# Fitting a minibinder to a Clostridium acetyltransferase

A protein surface that mixes charged side chains with small hydrophobic patches poses an awkward problem. Water already satisfies its polar groups, so a binder has to replace whatever hydrogen bonds it displaces while finding enough nonpolar surface to bury. The site considered here, on a GNAT family acetyltransferase from Clostridium, spread that mixture across strands, helices and loops.

The target sequence: MRNIRILYVCTEDEIKKVEDIATNVWNEHYISIIEKEQIEYMVSKFQSRDAIKRQIKNDGYKYCILNFKGSNVGYIAFKKEGNQIYLSKLYVEKEYRNNGIAEIAIKHLLHICDRDGLEKIWLNVNKKNCKSIEIYEKMGFVKTAEKVTNIGSGYIMDDYIMEKAV

The starting binder, 77 residues long: QEYPSEDYDEPFQLVQEIFMFADMSLLKSVLKVFKKFSPEEQEQAIKELEEQIEKKGLVSENLKKVLKELKKIRKKQ

Structure prediction before any mutation:
Amino acid sequence: MRNIRILYVCTEDEIKKVEDIATNVWNEHYISIIEKEQIEYMVSKFQSRDAIKRQIKNDGYKYCILNFKGSNVGYIAFKKEGNQIYLSKLYVEKEYRNNGIAEIAIKHLLHICDRDGLEKIWLNVNKKNCKSIEIYEKMGFVKTAEKVTNIGSGYIMDDYIMEKAV
Amino acid sequence: QEYPSEDYDEPFQLVQEIFMFADMSLLKSVLKVFKKFSPEEQEQAIKELEEQIEKKGLVSENLKKVLKELKKIRKKQ
């Protein structure tokens, strides 16, 4: 029997736990998609403790740690935008994938949408991330646009925009 | 490849919802869910909420009101 807990992040200790998870999963997740130097740049710029703290305090993001049977195995970051949710980050450690954890995290966001009368969830996903795209499609997300983002220092991300209506 | 059976810790998740989204619009639905818990689950939820408040140090008037109402329900049972 599997126990999944979604813990909202508020404290410095919890932010540090997210930073540790992000370092591991970003290096594993993107190693076949972008260069290691770009991964390091993105982790330092977007997923450091200071960056996460700023996102929570200033930019309206909620971060959650995904806990599976007592282990912190992933995280989610999202933000309410008017009548929709922007899903900014959803990551699960490689060893814990295929346990339904990502699906449960999305169901939690759908619960928030139902509770608050929100109309959709949207996200961007790298076009080369075929596994995540397949999972999102199985959960009812559809590709609605494409976006190239300049993330600084000459690096880009080439993404699909995907949406799930509620 | 089957999606695994979910086993949410329902008292824990209710506490997380209370802690992060406590406002007056949620009070009725929170109490309705809480009343369906067993006595042991109700005690777990109250204990967990008190522990989260102490650990995280965030106390709002809405959060205080929700905690008070949960304790009131437990006291009457």

In each round, a script made one or more changes to the best design so far, the incumbent. All structures and binding effects were computed rather than measured, and they may be mistaken.

At the start, the binder's first helix lay along a target strand. Binder Phe12 rested on target Arg5 and Leu7, while binder Gln13 and Gln16 hydrogen-bonded to the strand's backbone. Binder Glu17 reached across to His111 and Arg115 on a target helix.

## The second and fourth helices

Round 1 tried L26E in the binder's second helix, where the leucine only grazed target Arg115. For this variant, predicted binding stayed about the same, and the starting design remained the incumbent. The new glutamate formed a salt bridge with target Lys80 but also sat near the negative charge of target Asp116, and a little packing was lost elsewhere. The gains and costs may have cancelled.

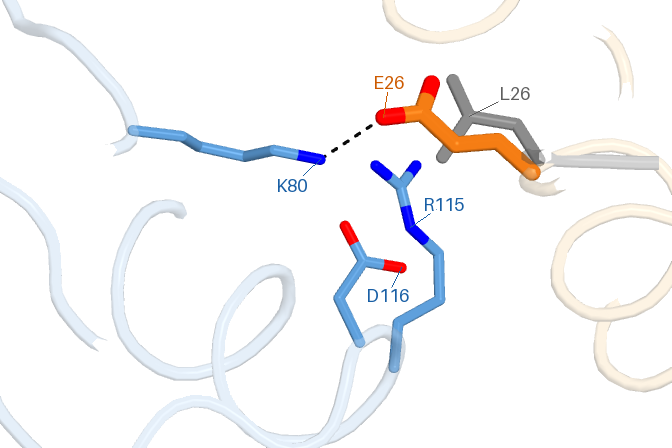
L26E near target Lys80, Arg115 and Asp116, with the old binder laid onto the new pose, the old side chain in gray, the new in orange and target residues in blue. Dashes in these pictures mark polar contacts in a single prediction; the text follows the consensus of the predictions, so the two can differ.

Round 2 made K75E in the fourth helix, replacing a lysine that had no lasting contact with the target. In a word, the prediction was neutral, and the change was not kept. The glutamate did not engage the target either, which probably explains why reversing the charge mattered so little.

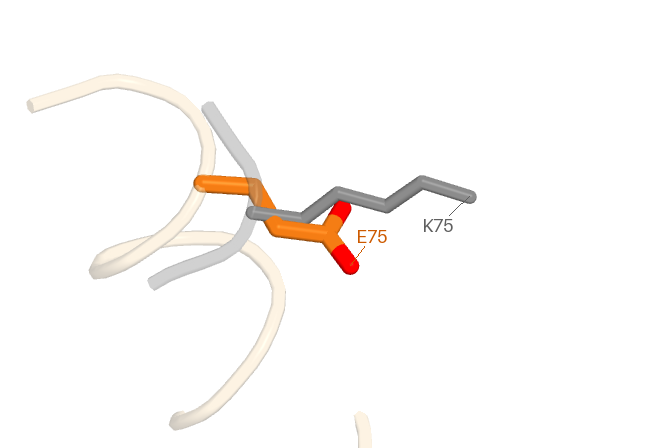
K75E, with no target residue near enough to be drawn.

## The first helix and its flanks

Round 3 combined S5P+M20G. Ser5, in the binder's N-terminal loop, had brushed target Arg2, and Met20, in the first helix, had lain against target Tyr8 and Cys10. The variant showed improved predicted binding and became the incumbent.

Pro5 found no steady partner, but the backbone of Gly20 hydrogen-bonded to target Lys62. Binder Phe21 gained packing against target Phe78 and Ile112, as did binder Glu17 against target His108. Removing the methionine side chain may have let this end of the helix settle closer, although neither change was tested alone.

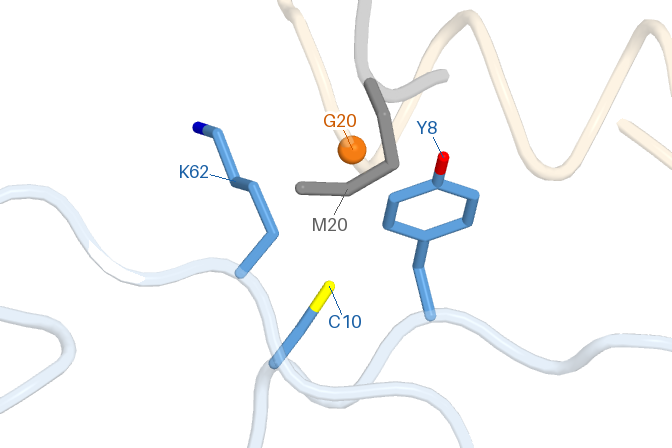
M20G with target Tyr8, Cys10 and Lys62.

Round 4 tried L26H on a binder leucine that now rested against target Arg115. Against the incumbent, L26H was predicted to be weaker, and it was dropped. The histidine hydrogen-bonded to target Asp116, while target Arg5 swapped its salt-bridge partner from binder Asp9 to Glu10. The new hydrogen bond apparently did not repay the loss of the leucine's packing.

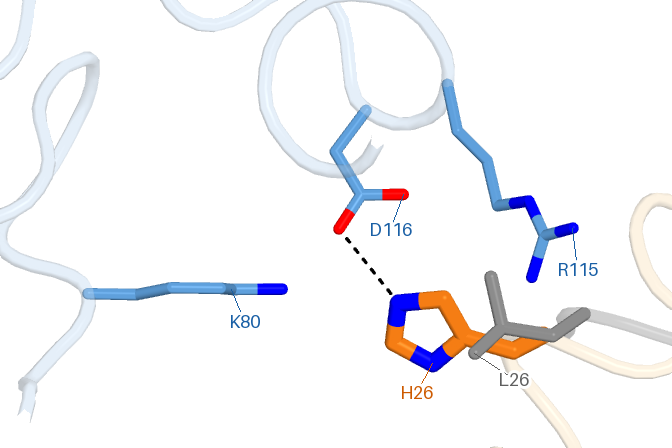
L26H with target Lys80, Arg115 and Asp116.

Round 5 introduced E2W in the N-terminal loop, where the glutamate had no settled contact with the target. The computed call was weakened binding, so the incumbent stayed. The tryptophan found no partner of its own, but the pose shifted: binder Tyr8 came to lie on target His108 and His111, and binder Asp9 lost its salt bridge to target Arg5. That loss may have contributed, though the contacts did not explain the shift itself.

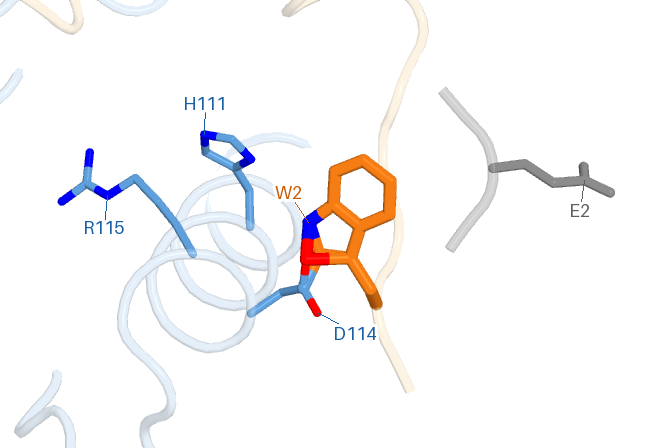
E2W with target His111, Asp114 and Arg115, the old binder laid onto the new pose.

Round 6 paired E6D+G20K. Binder Glu6 had no regular partner, while Gly20 held the backbone hydrogen bond to target Lys62. For this variant, predicted binding deteriorated sharply, and the pair was discarded. No reliable pose emerged, so there were no new contacts to read. A shortage of room at position 20 would fit both methionine and lysine faring worse than glycine, but E6D could not be ruled out.

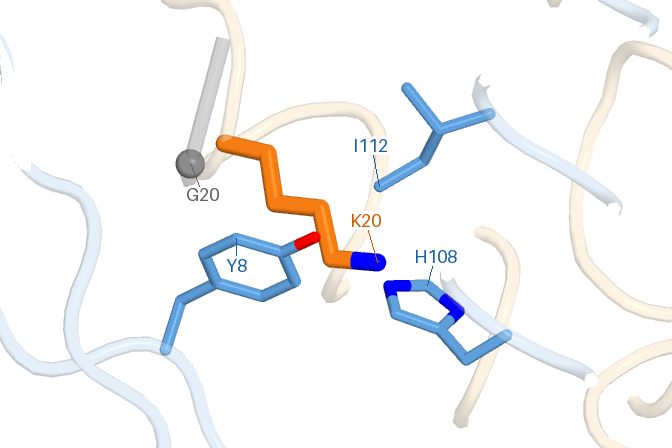
G20K with target Tyr8, His108 and Ile112, the variant laid onto the earlier design's pose.

Round 7 returned to L26E, this time in a binder carrying Pro5 and Gly20, with Leu26 leaning on target Arg115. Summed up briefly, the prediction was far better, and this variant became the incumbent.

Glu26 now formed salt bridges with target Lys62 and Arg115, without the close approach to Asp116 seen in round 1. Binder Gln16 and Glu17 gained packing on target Tyr8, while binder Phe21 gave up some of its own. The earlier S5P+M20G pair had probably positioned the binder so that the carboxylate could reach a more positive spot. The same change can thus have very different value in two nearly identical binders.

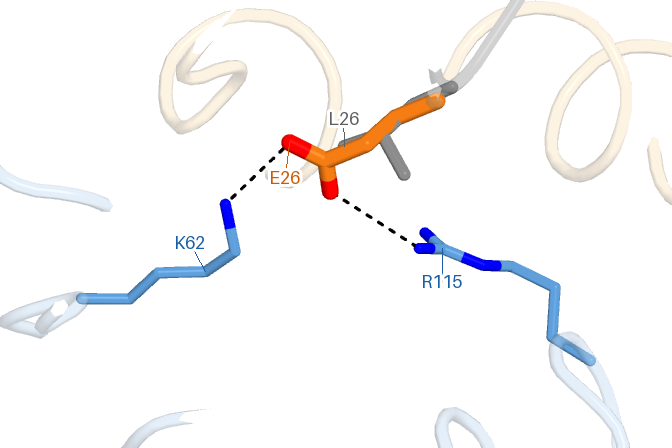
L26E with target Lys62 and Arg115, the old binder laid onto the new pose.

## Along the target's His111 helix

Round 8 brought Q1S+P4L+F19L. Binder Gln1 and Pro4 had made no persistent contact, and Phe19 had sat against target Cys10. The variant showed improved binding in the prediction, and all three changes were carried forward.

Ser1 and Leu4 both settled on target His111, and binder Tyr3 gained packing against target Leu110, His111 and Asp114. Leu19 only skimmed target Cys10, and binder Glu26 lost its salt bridge to target Arg115. A better-seated N-terminal loop plausibly outweighed the losses, but no single change could be credited.

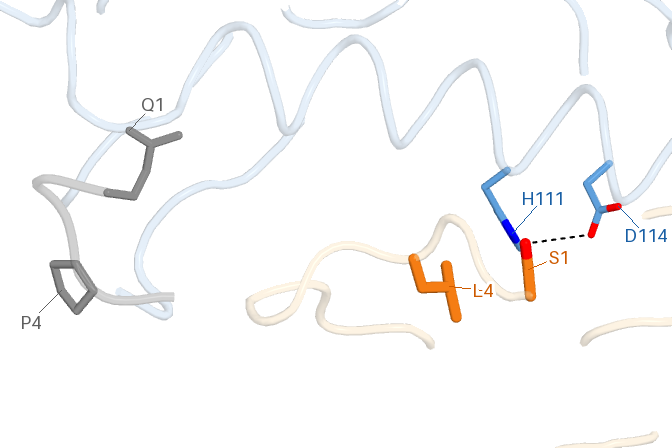
Q1S and P4L with target His111 and Asp114, the old binder laid onto the new pose.

Round 9 tested Y3F+S29E. Binder Tyr3 had nestled among target Leu110, His111, Asp114 and Val166, and Ser29, in the second helix, had hydrogen-bonded to target Asp116. Compared with the incumbent, the pair was predicted to bind far more weakly, and it was rejected.

Phe3 made only glancing contact with target Lys107, His111 and Asp114, while Glu29 lay against target Arg115 without the serine's hydrogen bond. Each change removed a hydroxyl group, and either a looser loop or the lost bond could have been responsible.

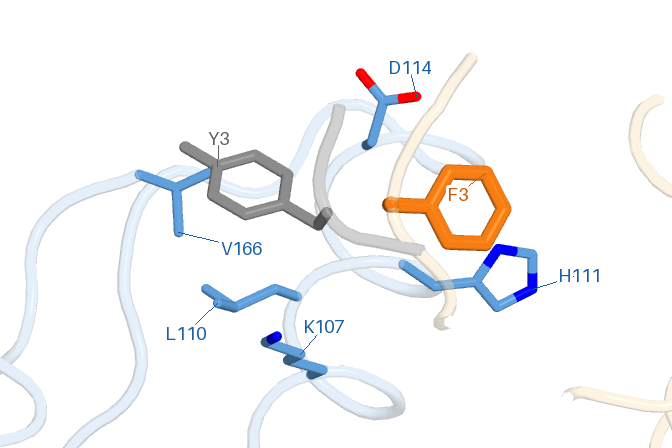
Y3F with target Lys107, Leu110, His111, Asp114 and Val166.

Round 10 tried P5M+S29E. By now binder Pro5 rested on target Ile104, and Ser29 still bonded to target Asp116. The computed verdict was greatly weakened binding, leaving the incumbent in place. Met5 made no stable contact, and binder Tyr3 and Leu4 lost packing. Glu29 again lay on target Arg115, this time close to Asp116. Replacing a hydrogen-bond donor with a like charge probably hurt, though losing proline's stiffness may also have unsettled the loop.

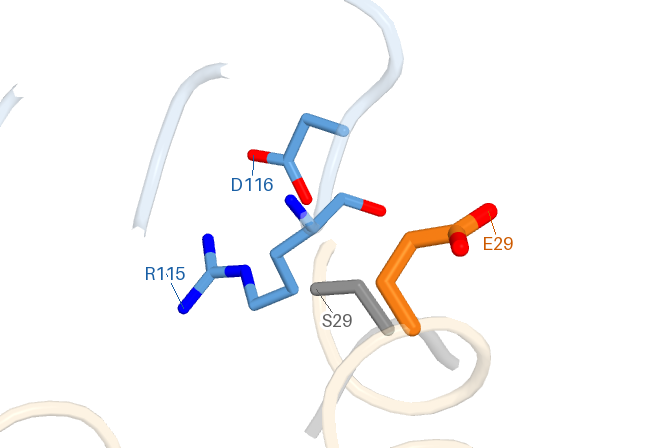
S29E with target Arg115 and Asp116.

## Across the target's strands and neighboring helix

Round 11 made A22N+E43D. Binder Ala22, in a loop, had lightly touched target Lys62, while Glu43 in the third helix had no steady partner. For this variant, predicted binding was essentially unchanged, and neither change was kept. Asn22 hydrogen-bonded to target Lys62, and Asp43 stayed unengaged. An exposed hydrogen bond often just replaces one with water, which may be what happened here.

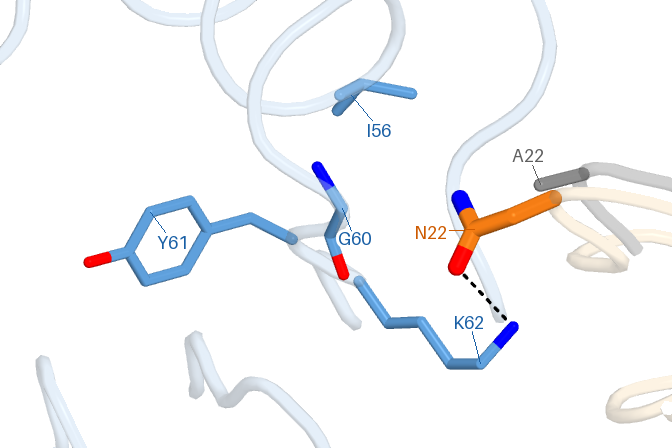
A22N with target Ile56, Gly60, Tyr61 and Lys62.

Round 12 combined Y3R+E17A. Binder Tyr3 had occupied its patch around target Leu110 and His111, while Glu17 had touched target Tyr8 and His108 and formed a salt bridge with Arg115. In short, the prediction was far worse, and the incumbent stood. The variant could not be placed on the target with any confidence. Two well-connected side chains had been replaced together, so the damage could have come from either or both.

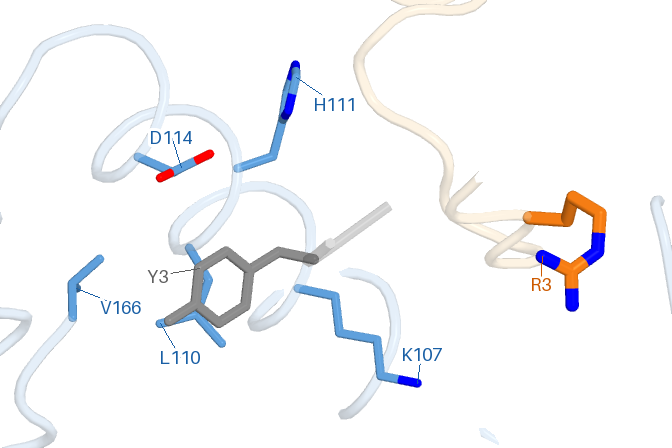
Y3R with target Lys107, Leu110, His111, Asp114 and Val166, the variant laid onto the earlier design's pose.

Round 13 tried P5S+F12V, replacing the binder proline on target Ile104 and the phenylalanine that covered target Arg5 and Leu7. The variant showed greatly reduced predicted binding and was set aside. Ser5 hardly reached Ile104, and Val12 only grazed Arg5. The salt bridge from binder Asp9 to target Arg5 disappeared too. Valine was probably too short to cover the strand as the ring had, but a more flexible loop could have shared the blame.

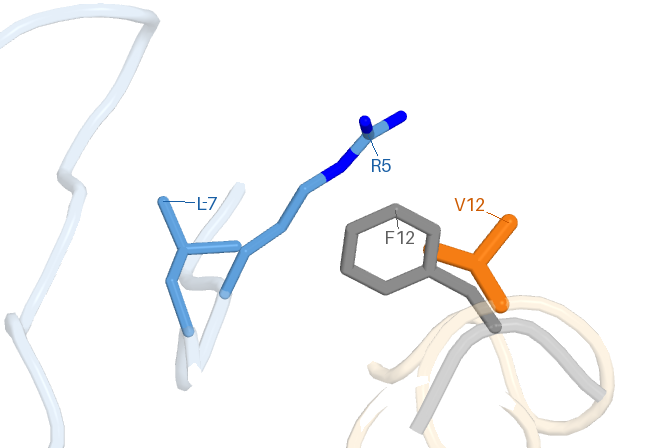
F12V with target Arg5 and Leu7.

## The second helix beside target Arg115

Round 14 made S29H alone, replacing the binder serine that hydrogen-bonded to target Asp116. Versus the incumbent, its modelled binding was far weaker, and the serine stayed. His29 lay against target Arg115 and made no bond to Asp116, while contacts along the first helix rearranged. Together with the two glutamate variants, this suggested that larger side chains, charged or not, could not reproduce the serine's short link to Asp116.

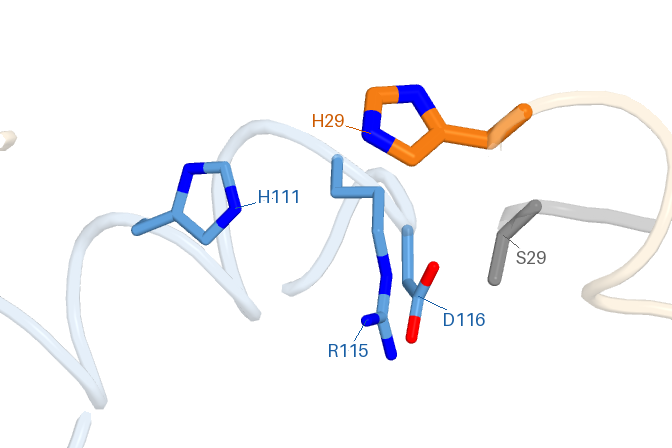
S29H with target His111, Arg115 and Asp116.

Round 15 tried V33I at a binder valine that rested on target Arg115. The computed call was about equal binding, so the valine was retained. Isoleucine touched the same arginine, and its extra carbon apparently found nothing more to bury.

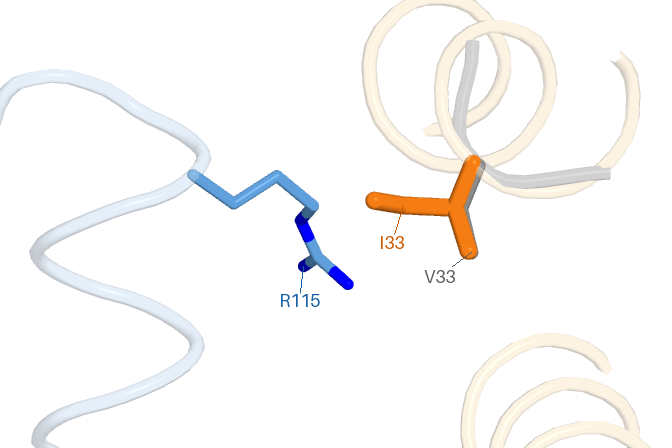
V33I with target Arg115.

## What this target wants from a binder

The best design was the incumbent from round 8, carrying Q1S+P4L+S5P+F19L+M20G+L26E. It was predicted to bind far better than the start, with a confidently modelled interface.

Its sequence: SEYLPEDYDEPFQLVQEILGFADMSELKSVLKVFKKFSPEEQEQAIKELEEQIEKKGLVSENLKKVLKELKKIRKKQ

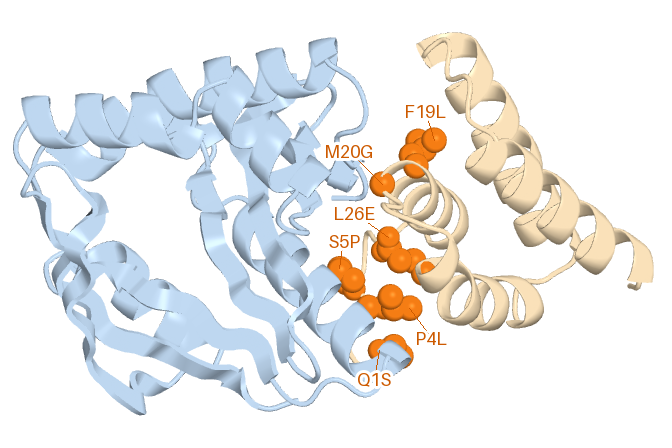
The whole final complex, with the target in pale blue, the binder in pale orange and the side chains that differ from the start as orange spheres.

On the binder's first helix, the predictions favored designs with aromatic Phe12 over target Arg5 and Leu7, acidic Glu17 paired with target Arg115, and tiny Gly20 beside target Lys62. In the N-terminal loop, they favored Ser1, Tyr3 and Leu4 gathered around target His111, with rigid Pro5 on target Ile104. These preferences all came from combined changes, so each alone remained an inference. Binder Gln13 and Gln16, never varied, supplied hydrogen bonds to the target strand's backbone.

The clearest evidence came from the second helix. There the predictions favored a small hydroxyl side chain, Ser29, for target Asp116, and a negative charge, Glu26, provided it could reach target Lys62. They disfavored bulk at binder position 29, histidine at 26 and tryptophan at 2, as well as combinations that put lysine at 20 or replaced Tyr3, Pro5, Phe12 or Glu17.